# Substitutions in a minibinder against a MerR-type helix-turn-helix protein

The target was an HTH merR-type domain-containing protein from Actinomycetes, possibly a single domain of the full protein.

Target sequence: MDANYFDLSDDTPVYVISVAAQLSGLHPQTLRQYDRLGLVCPGRTAGRGRLYSTRDIIQLREVQRLSQEEGINLAGIKRILELENEALRLREEVHRLRAEMQMVRALIRYELPPGA

Starting 91-residue binder: GLSELEKIKKELDKFYKEENKLFDKRKKAVKKEAKSLEKTFKKQGITATSEELQLYAFQNVMASMGKRLNEVMAKVDELEDLLDELEEEEQ

Predicted starting complex, target first:
């Protein structure tokens, strides 16, 4: 729920596997399996092994939810995560394009809105 | 060869079992600590979410245990890396 407790940056790899396992409610061996299958792939650092980001922990929780609550096999879960990432990317692009359109529209009109 | 790969897989399985046992022990200790912290916070008039209590409990438990678990995890990582290298050379 509140991944913000860990949010220095969502993509910063900060958690060793035992902490990530605890925070996601999974065993370390399961986290290793998910990495090998390409479901959730943490960063690696020289000499310290796998480092998980807050975003990785959110994805681990989602994999567990899909497996436990919806009974989806791992191949299906992998596809779901891929589609969710693409949807997020597209949402961000739409947001950016809308902001660009608002800026262009403002430049064409030179009008200030009345009093808010 | 194949005999070396089988020896590594057997040793890795042994360490996986120890890792799981130690992790489960820590998970139980965190649950117990979280219940203790909840009682303490209620006495002090402090509210905290379940997730906050789990995080604080985990931090306390890590201060007092975890050395062997860290050693086992490092050994597992080492053996997995070696196994991956040997399997790539076989292919």
């Amino acid at each position: 729920m509140d991944a913000n407790y860990f949010d220095l940056s969502d993509d910063t790899p900060v958690y060793v596997i035992s902490v990530a396992a605890q925070l996601s409610g999974l065993h370390p061996q399961t986290l290793r399996q998910y990495d090998r299958l390409g479901l959730v792939c943490p960063g690696r650092t020289a000499g310290r092994g796998r480092l998980y980001s807050t975003r990785d922990i959110i994805q681990l929780r989602e994999v567990q939810r899909l497996s436990q609550e919806e009974g989806i096999n791992l191949a299906g879960i992998k596809r779901i995560l891929e589609l969710e990432n693409e949807a997020l990317r597209l949402r961000e692009e739409v947001h950016r394009l809308r902001a660009e359109m608002q800026m262009v529209r403002a430049l064409i009109r030179y009008e200030l809105p009345p009093g808010a | 060869g194949l005999s070396e790969l089988e020896k590594i897989k057997k040793e890795l399985d042994k360490f996986y079992k120890e890792e799981n046992k130690l992790f489960d022990k820590r998970k139980k200790a965190v649950k117990k600590e979280a219940k203790s912290l909840e009682k303490t916070f209620k006495k002090q008039g402090i509210t905290a979410t379940s997730e906050e209590l789990q995080l604080y409990a985990f931090q306390n438990v890590m201060a007092s245990m975890g050395k062997r678990l860290n050693e086992v995890m490092a050994k597992v990582d080492e053996l997995e890396d070696l196994l991956d290298e040997l399997e790539e050379e076989e292919q």

The target site included helical residues such as Ser18, Gln22, Pro28 and Arg32, loop residues such as His27, and strand residues Arg44, Arg48 and Arg50. All structures and outcomes came from computation, with no assay behind them. Each round modified the best design so far, called the reference, and was compared with it.

## 1. Met62→His

With Met62→His, predicted binding came out stronger than for the starting design. On binder helix 2, methionine had made no steady contact, and histidine only grazed target Val19. Elsewhere, binder Asn70 gained a hydrogen bond to target Ser18, while binder Asp24 lost one to target His27. The local contact did little to explain the improvement. His62 was carried forward.

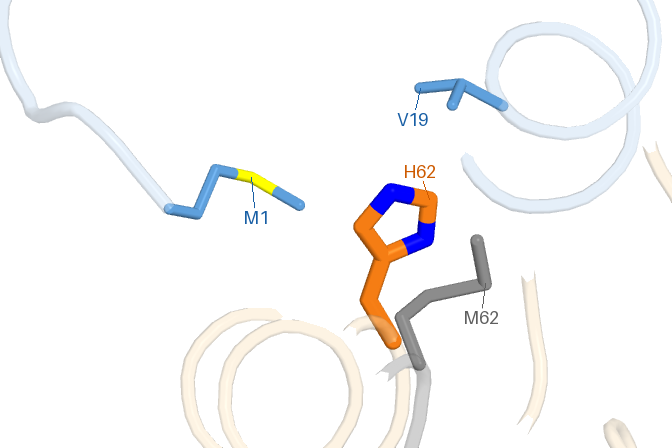
Met62→His with target Met1 and Val19; in close-ups, old side chains are gray, new ones orange and target residues blue. Here and below, any dashes link polar atoms that lie close in one sampled model; some don't hold up in repeat predictions, and the text doesn't count them.

## 2. Met73→Gln and Ala74→Ile

Per the model, Met73→Gln with Ala74→Ile probably boosted affinity. On helix 2, Met73 had packed against target Ile17, Ser18 and Pro28, with a backbone hydrogen bond to Arg32; glutamine lay against Val16 and Ile17. Position 74 made no steady contact in either form. Binder Asp77 gained contact with target Gly49 and a hydrogen bond to the Arg50 backbone, suggesting better seating against the strand. Neither substitution could be credited alone, and both entered the reference.

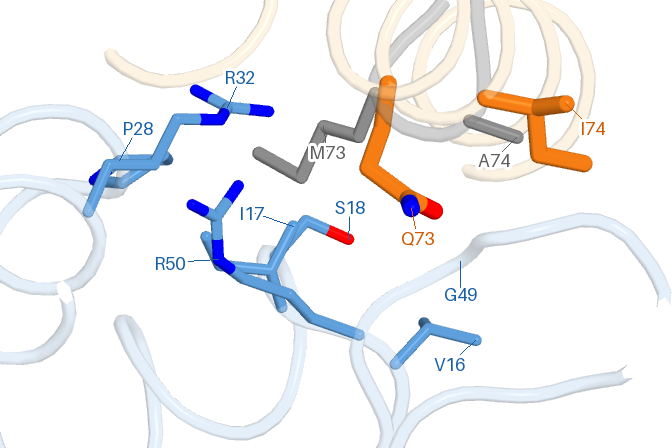
Met73→Gln and Ala74→Ile with target Val16, Ile17, Gly49 and Arg50.

## 3. Phe23→Thr and Asp81→Tyr

The predicted outcome of Phe23→Thr with Asp81→Tyr was a large loss of binding. The Phe23 ring on helix 1 had covered target Ser18, Ala21, His27 and Pro28, whereas the small threonine reached only Pro28. On helix 2, Tyr81 traded a salt bridge with target Arg44 for packing against Arg48. Both lost coverage and lost charge pairing may have contributed.

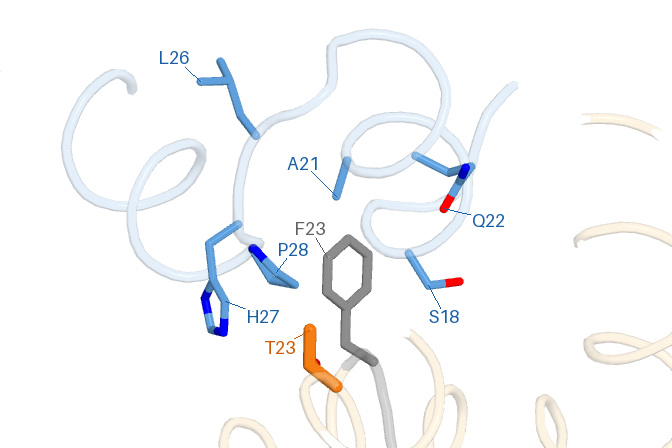
Phe23→Thr with target Ser18, Ala21, His27 and Pro28.

## 4. Leu69→Ala and Gln73→Met

The binder with Leu69→Ala and Gln73→Met underperformed the reference in predicted binding. On helix 2, Ala69 retained little of leucine's packing against target Ser18, while Met73 kept glutamine's contacts with Val16 and Ile17. Binder Arg26 and Asp77 lost hydrogen bonds to the backbones of target Ser18 and Arg50, respectively, suggesting a looser fit.

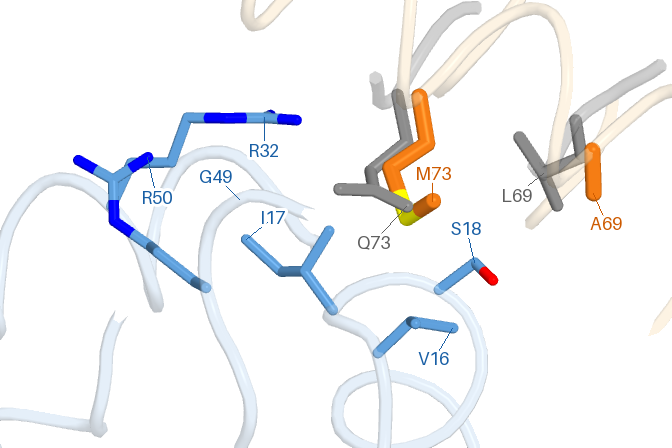
Leu69→Ala and Gln73→Met with target Val16, Ile17 and Ser18.

## 5. Arg26→Phe and Glu78→Ser

The Arg26→Phe, Glu78→Ser variant was predicted to bind about equally. Phe26 on helix 1 gave up arginine's hydrogen bond to the target Ser18 backbone and found no steady partner. Ser78 on helix 2 lost a marginal contact with target Gly47. Neither interaction appeared essential, and the reference was retained.

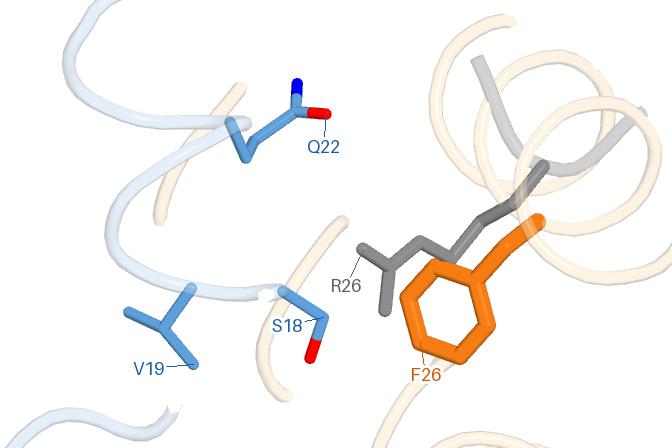
Arg26→Phe with target Ser18, Val19 and Gln22.

## 6. Phe23→Gln and Arg26→Glu

In silico, the affinity of the Phe23→Gln, Arg26→Glu variant declined. Gln23 kept only target Pro28 of the ring's former partners, and Glu26 brushed target Ser18 without hydrogen bonding to it. Because round 5 had tolerated losing that bond, the missing ring was the likelier cause, although the charge reversal could also have mattered.

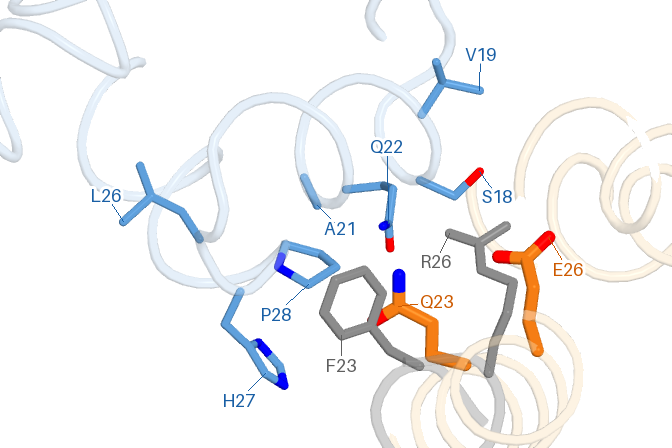
Phe23→Gln and Arg26→Glu with target Ser18, Ala21, His27 and Pro28.

## 7. Glu19→Ala

With Glu19→Ala, computed binding came out weaker than for the reference. Glutamate on helix 1 had packed against target Pro28 and formed a salt bridge with Arg32; alanine did neither. Binder Tyr16 also left target Gln29, and new contacts elsewhere did not compensate. This single substitution suggested that glutamate's reach, charge or both mattered here.

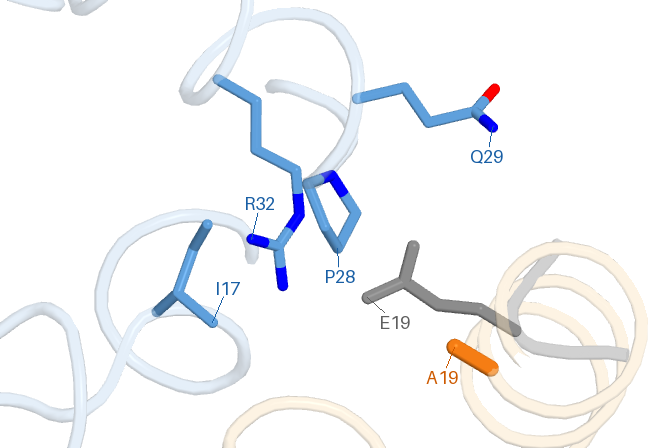
Glu19→Ala with target Pro28, Gln29 and Arg32.

## 8. Phe23→Tyr and Glu78→Tyr

Per the model, Phe23→Tyr with Glu78→Tyr probably left affinity unaltered. Tyr23 preserved the ring's packing and added hydrogen bonds to the backbones of target Ala21, Gln22 and Leu26. Tyr78 made no steady contact. The extra bonds brought no net benefit, perhaps because burying a hydroxyl costs it its bonds to water. The reference stood.

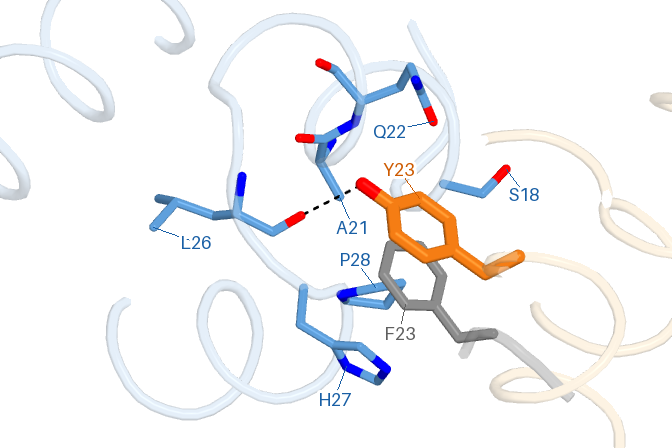
Phe23→Tyr with target Ala21, Gln22, Leu26, His27 and Pro28.

## 9. Phe23→Thr and Leu69→His

The modelled outcome of Phe23→Thr with Leu69→His was a large loss of binding. Thr23 hardly reached even target Pro28, while His69 still lay against target Ser18 as leucine had. Binder Asn20 lost its packing on target His27. Together with rounds 3 and 6, this pointed to the ring at position 23, though no variant removed it alone.

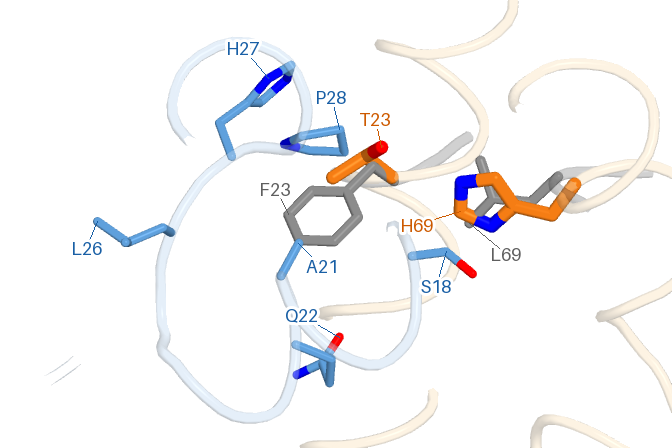
Phe23→Thr and Leu69→His with target Ser18, Ala21, His27 and Pro28.

## 10. Asp77→Asn

The binder with Asp77→Asn roughly matched the reference in predicted binding. Aspartate on helix 2 had formed salt bridges with target Arg32 and Arg50 and a hydrogen bond to the Arg50 backbone. The similarly shaped but neutral asparagine stayed against Gly49 and bonded to the Arg48 backbone instead. Polar contact with the strand apparently sufficed without the charge. Asp77 was retained.

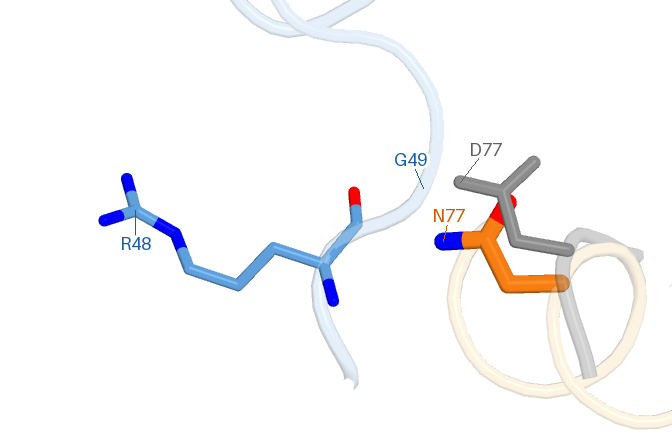
Asp77→Asn with target Arg48 and Gly49, the old binder overlaid on the new pose.

## 11. Asn20→Thr

The Asn20→Thr variant was expected to bind about as well as the reference. Threonine on helix 1 kept asparagine's packing against target His27 but lost the hydrogen bond, which therefore seemed to contribute little. The substitution was not adopted.

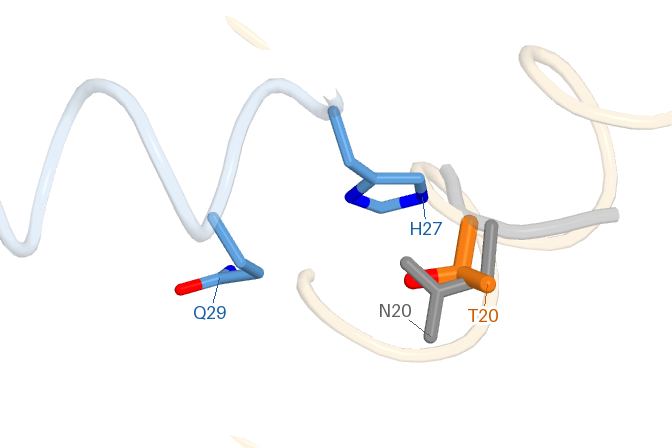
Asn20→Thr with target His27 and Gln29.

## 12. Lys27→Arg and Leu69→Tyr

In silico, the affinity of the Lys27→Arg, Leu69→Tyr variant fell below that of the reference. Position 27 on helix 1 still only skimmed target Gln22, and the bulkier Tyr69 packed against target Ser18 as leucine had. Binder Phe23 gained target Leu26, while binder Asn20 lost packing on target His27. These small shifts did not clearly explain the decline.

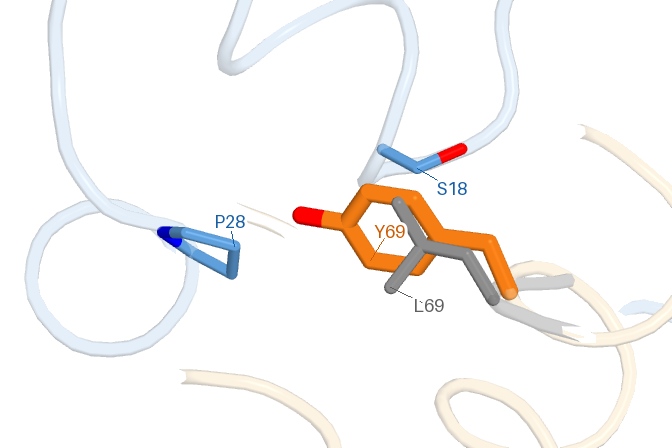
Leu69→Tyr with target Ser18 and Pro28.

## 13. Phe58→Glu and Gln73→Met

With Phe58→Glu and Gln73→Met, predicted binding came out far weaker. Phe58 on helix 2 had packed against target Val19 and Gln22; glutamate kept only Gln22. Met73 resumed its starting contacts with target Ile17, Ser18, Pro28 and Arg32, and binder Glu51 lost a salt bridge with target Arg61. A charge beside the nonpolar Val19 was plausibly unfavorable, but Met73 had also featured in the decline of round 4.

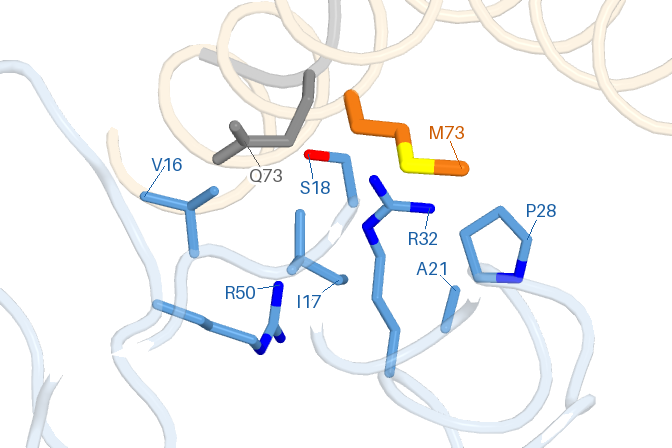
Gln73→Met with target Val16, Ile17, Ser18, Pro28 and Arg32.

## 14. Asp77→Val

Per the model, Asp77→Val probably lowered affinity. Valine packed against target Gly47, Arg48 and Gly49, but its side chain could form neither salt bridges nor hydrogen bonds. Binder Glu80 also lost its salt bridge with target Arg36. Since asparagine had been tolerated, the position appeared to need polarity more than charge.

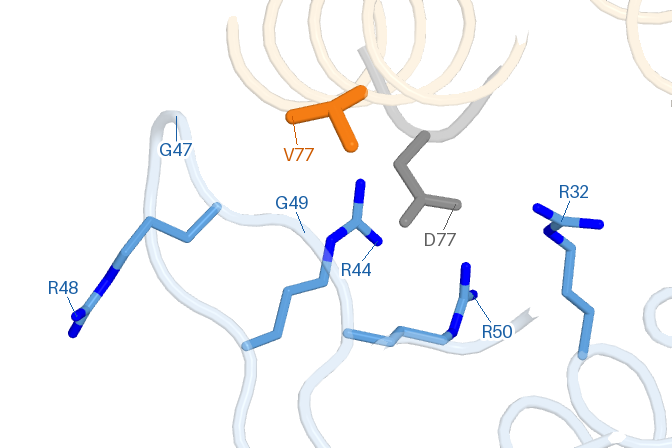
Asp77→Val with target Arg32, Gly47, Arg48, Gly49 and Arg50.

## 15. Lys42→Ser and Val76→Glu

The predicted outcome of Lys42→Ser with Val76→Glu was a large loss of binding, and the complex could not be modelled reliably. Lys42 on helix 1 had made no steady contact, whereas Val76 on helix 2 had packed against target Arg32. Glutamate might have crowded the neighboring binder acids Asp77 and Glu80, but this remained conjecture.

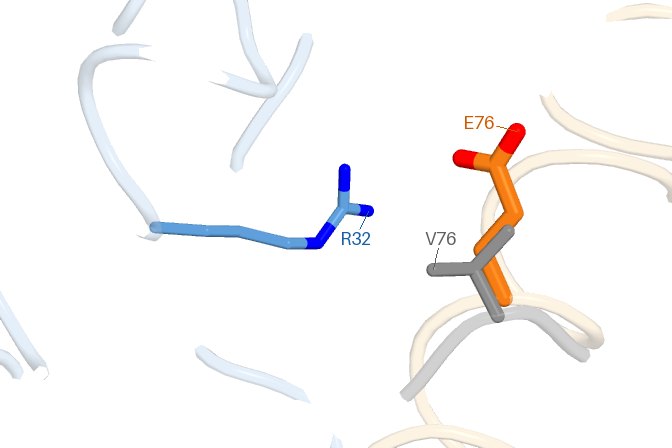
Val76→Glu with target Arg32, the variant overlaid on the earlier design's pose.

## 16. Glu19→Trp and Gln73→His

The binder with Glu19→Trp and Gln73→His fell far short of the reference in predicted binding, and its placement was uncertain. Tryptophan removed the charge that had paired with target Arg32, and histidine replaced a flexible side chain beside target Val16 and Ile17. Either rigid ring may have fitted poorly.

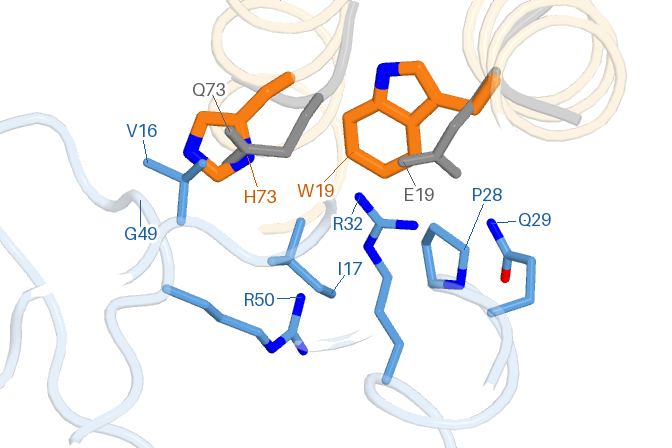
Glu19→Trp and Gln73→His with target Val16, Ile17, Pro28 and Arg32, the variant overlaid on the earlier design's pose.

## 17. Asn20→Asp and Leu55→Ile

The Asn20→Asp, Leu55→Ile variant was predicted to bind about equally. Asp20 preserved both the packing and the hydrogen bond with target His27. On helix 2, Ile55 rested against target Tyr5, whereas leucine had grazed target Leu23. Both substitutions kept side-chain size, which may explain their tolerance. Neither was carried forward.

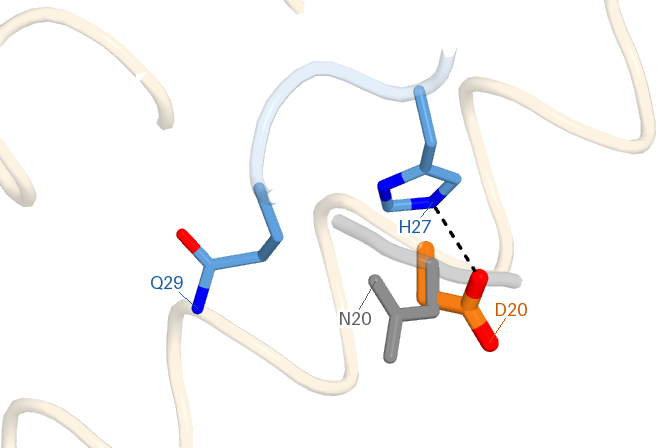
Asn20→Asp with target His27 and Gln29.

## 18. Glu19→Asp and Lys27→Arg

In silico, the affinity of the Glu19→Asp, Lys27→Arg variant declined sharply, with no dependable binding arrangement. Aspartate kept the charge but, being one carbon shorter, may have failed to reach target Pro28 and Arg32. Position 27 had been only marginally in contact with target Gln22, yet Arg27 had also appeared in the decline of round 12 and could not be excluded.

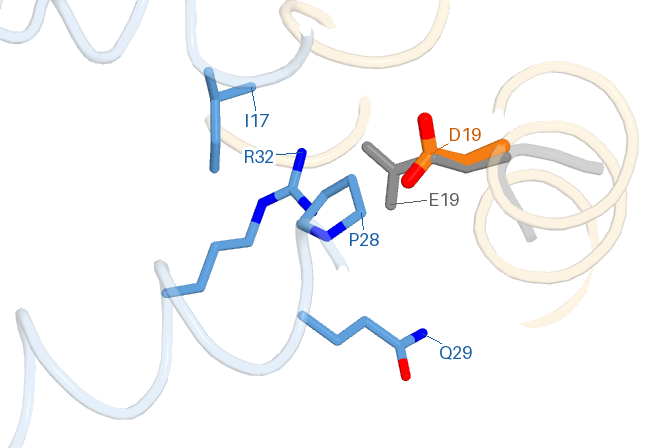
Glu19→Asp with target Pro28 and Arg32.

## 19. Arg26→Gln and Phe58→Val

With Arg26→Gln and Phe58→Val, predicted binding came out stronger than for the reference. Gln26 hydrogen-bonded to target Gln22 in place of arginine's bond to the Ser18 backbone. Val58 kept target Val19 and Gln22 and added Leu23, while binder His62 now packed against target Val19. The smaller nonpolar side chain may have let the helices sit closer, although the two substitutions were not separated. Both were kept.

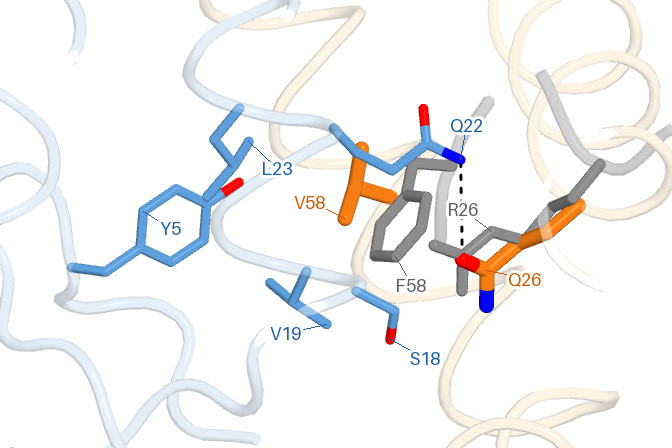
Arg26→Gln and Phe58→Val with target Ser18, Val19, Gln22 and Leu23.

## The resulting design and the target's preferences

The best design came from round 19 and carried Arg26→Gln, Phe58→Val, Met62→His, Met73→Gln and Ala74→Ile. Its interface was modelled with confidence, and its predicted binding was far stronger than at the start. In this complex, binder Gln73 hydrogen-bonded to target Ser18, and binder Ile74 packed against target Gly47 and Arg48.

Final sequence: GLSELEKIKKELDKFYKEENKLFDKQKKAVKKEAKSLEKTFKKQGITATSEELQLYAVQNVHASMGKRLNEVQIKVDELEDLLDELEEEEQ

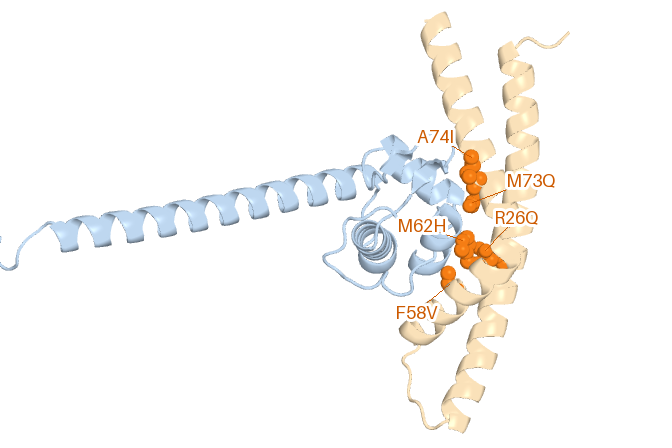
The final complex, with the target pale blue, the binder pale orange and side chains differing from the start as orange spheres.

On binder helix 1, the predictions favored an aromatic ring at position 23, covering target Ser18, Ala21, His27 and Pro28, and glutamate at 19, reaching target Pro28 and Arg32. Glutamine suited position 26, while position 20 tolerated several small polar residues.

On helix 2, they favored a compact nonpolar residue at 58 against target Val19 and Leu23, histidine at 62, leucine at 69, glutamine at 73 and valine at 76. Position 77 called for a small hydrogen-bonding side chain, with binder Glu80 and Asp81 pairing with nearby target arginines. Position 78 appeared permissive.

The predictions argued against alanine at 19 and valine at 77. On the less direct evidence of paired substitutions, they also disfavored removing the ring at 23, placing aspartate or tryptophan at 19, and introducing glutamate at 58 or 76, despite the arginine-rich site.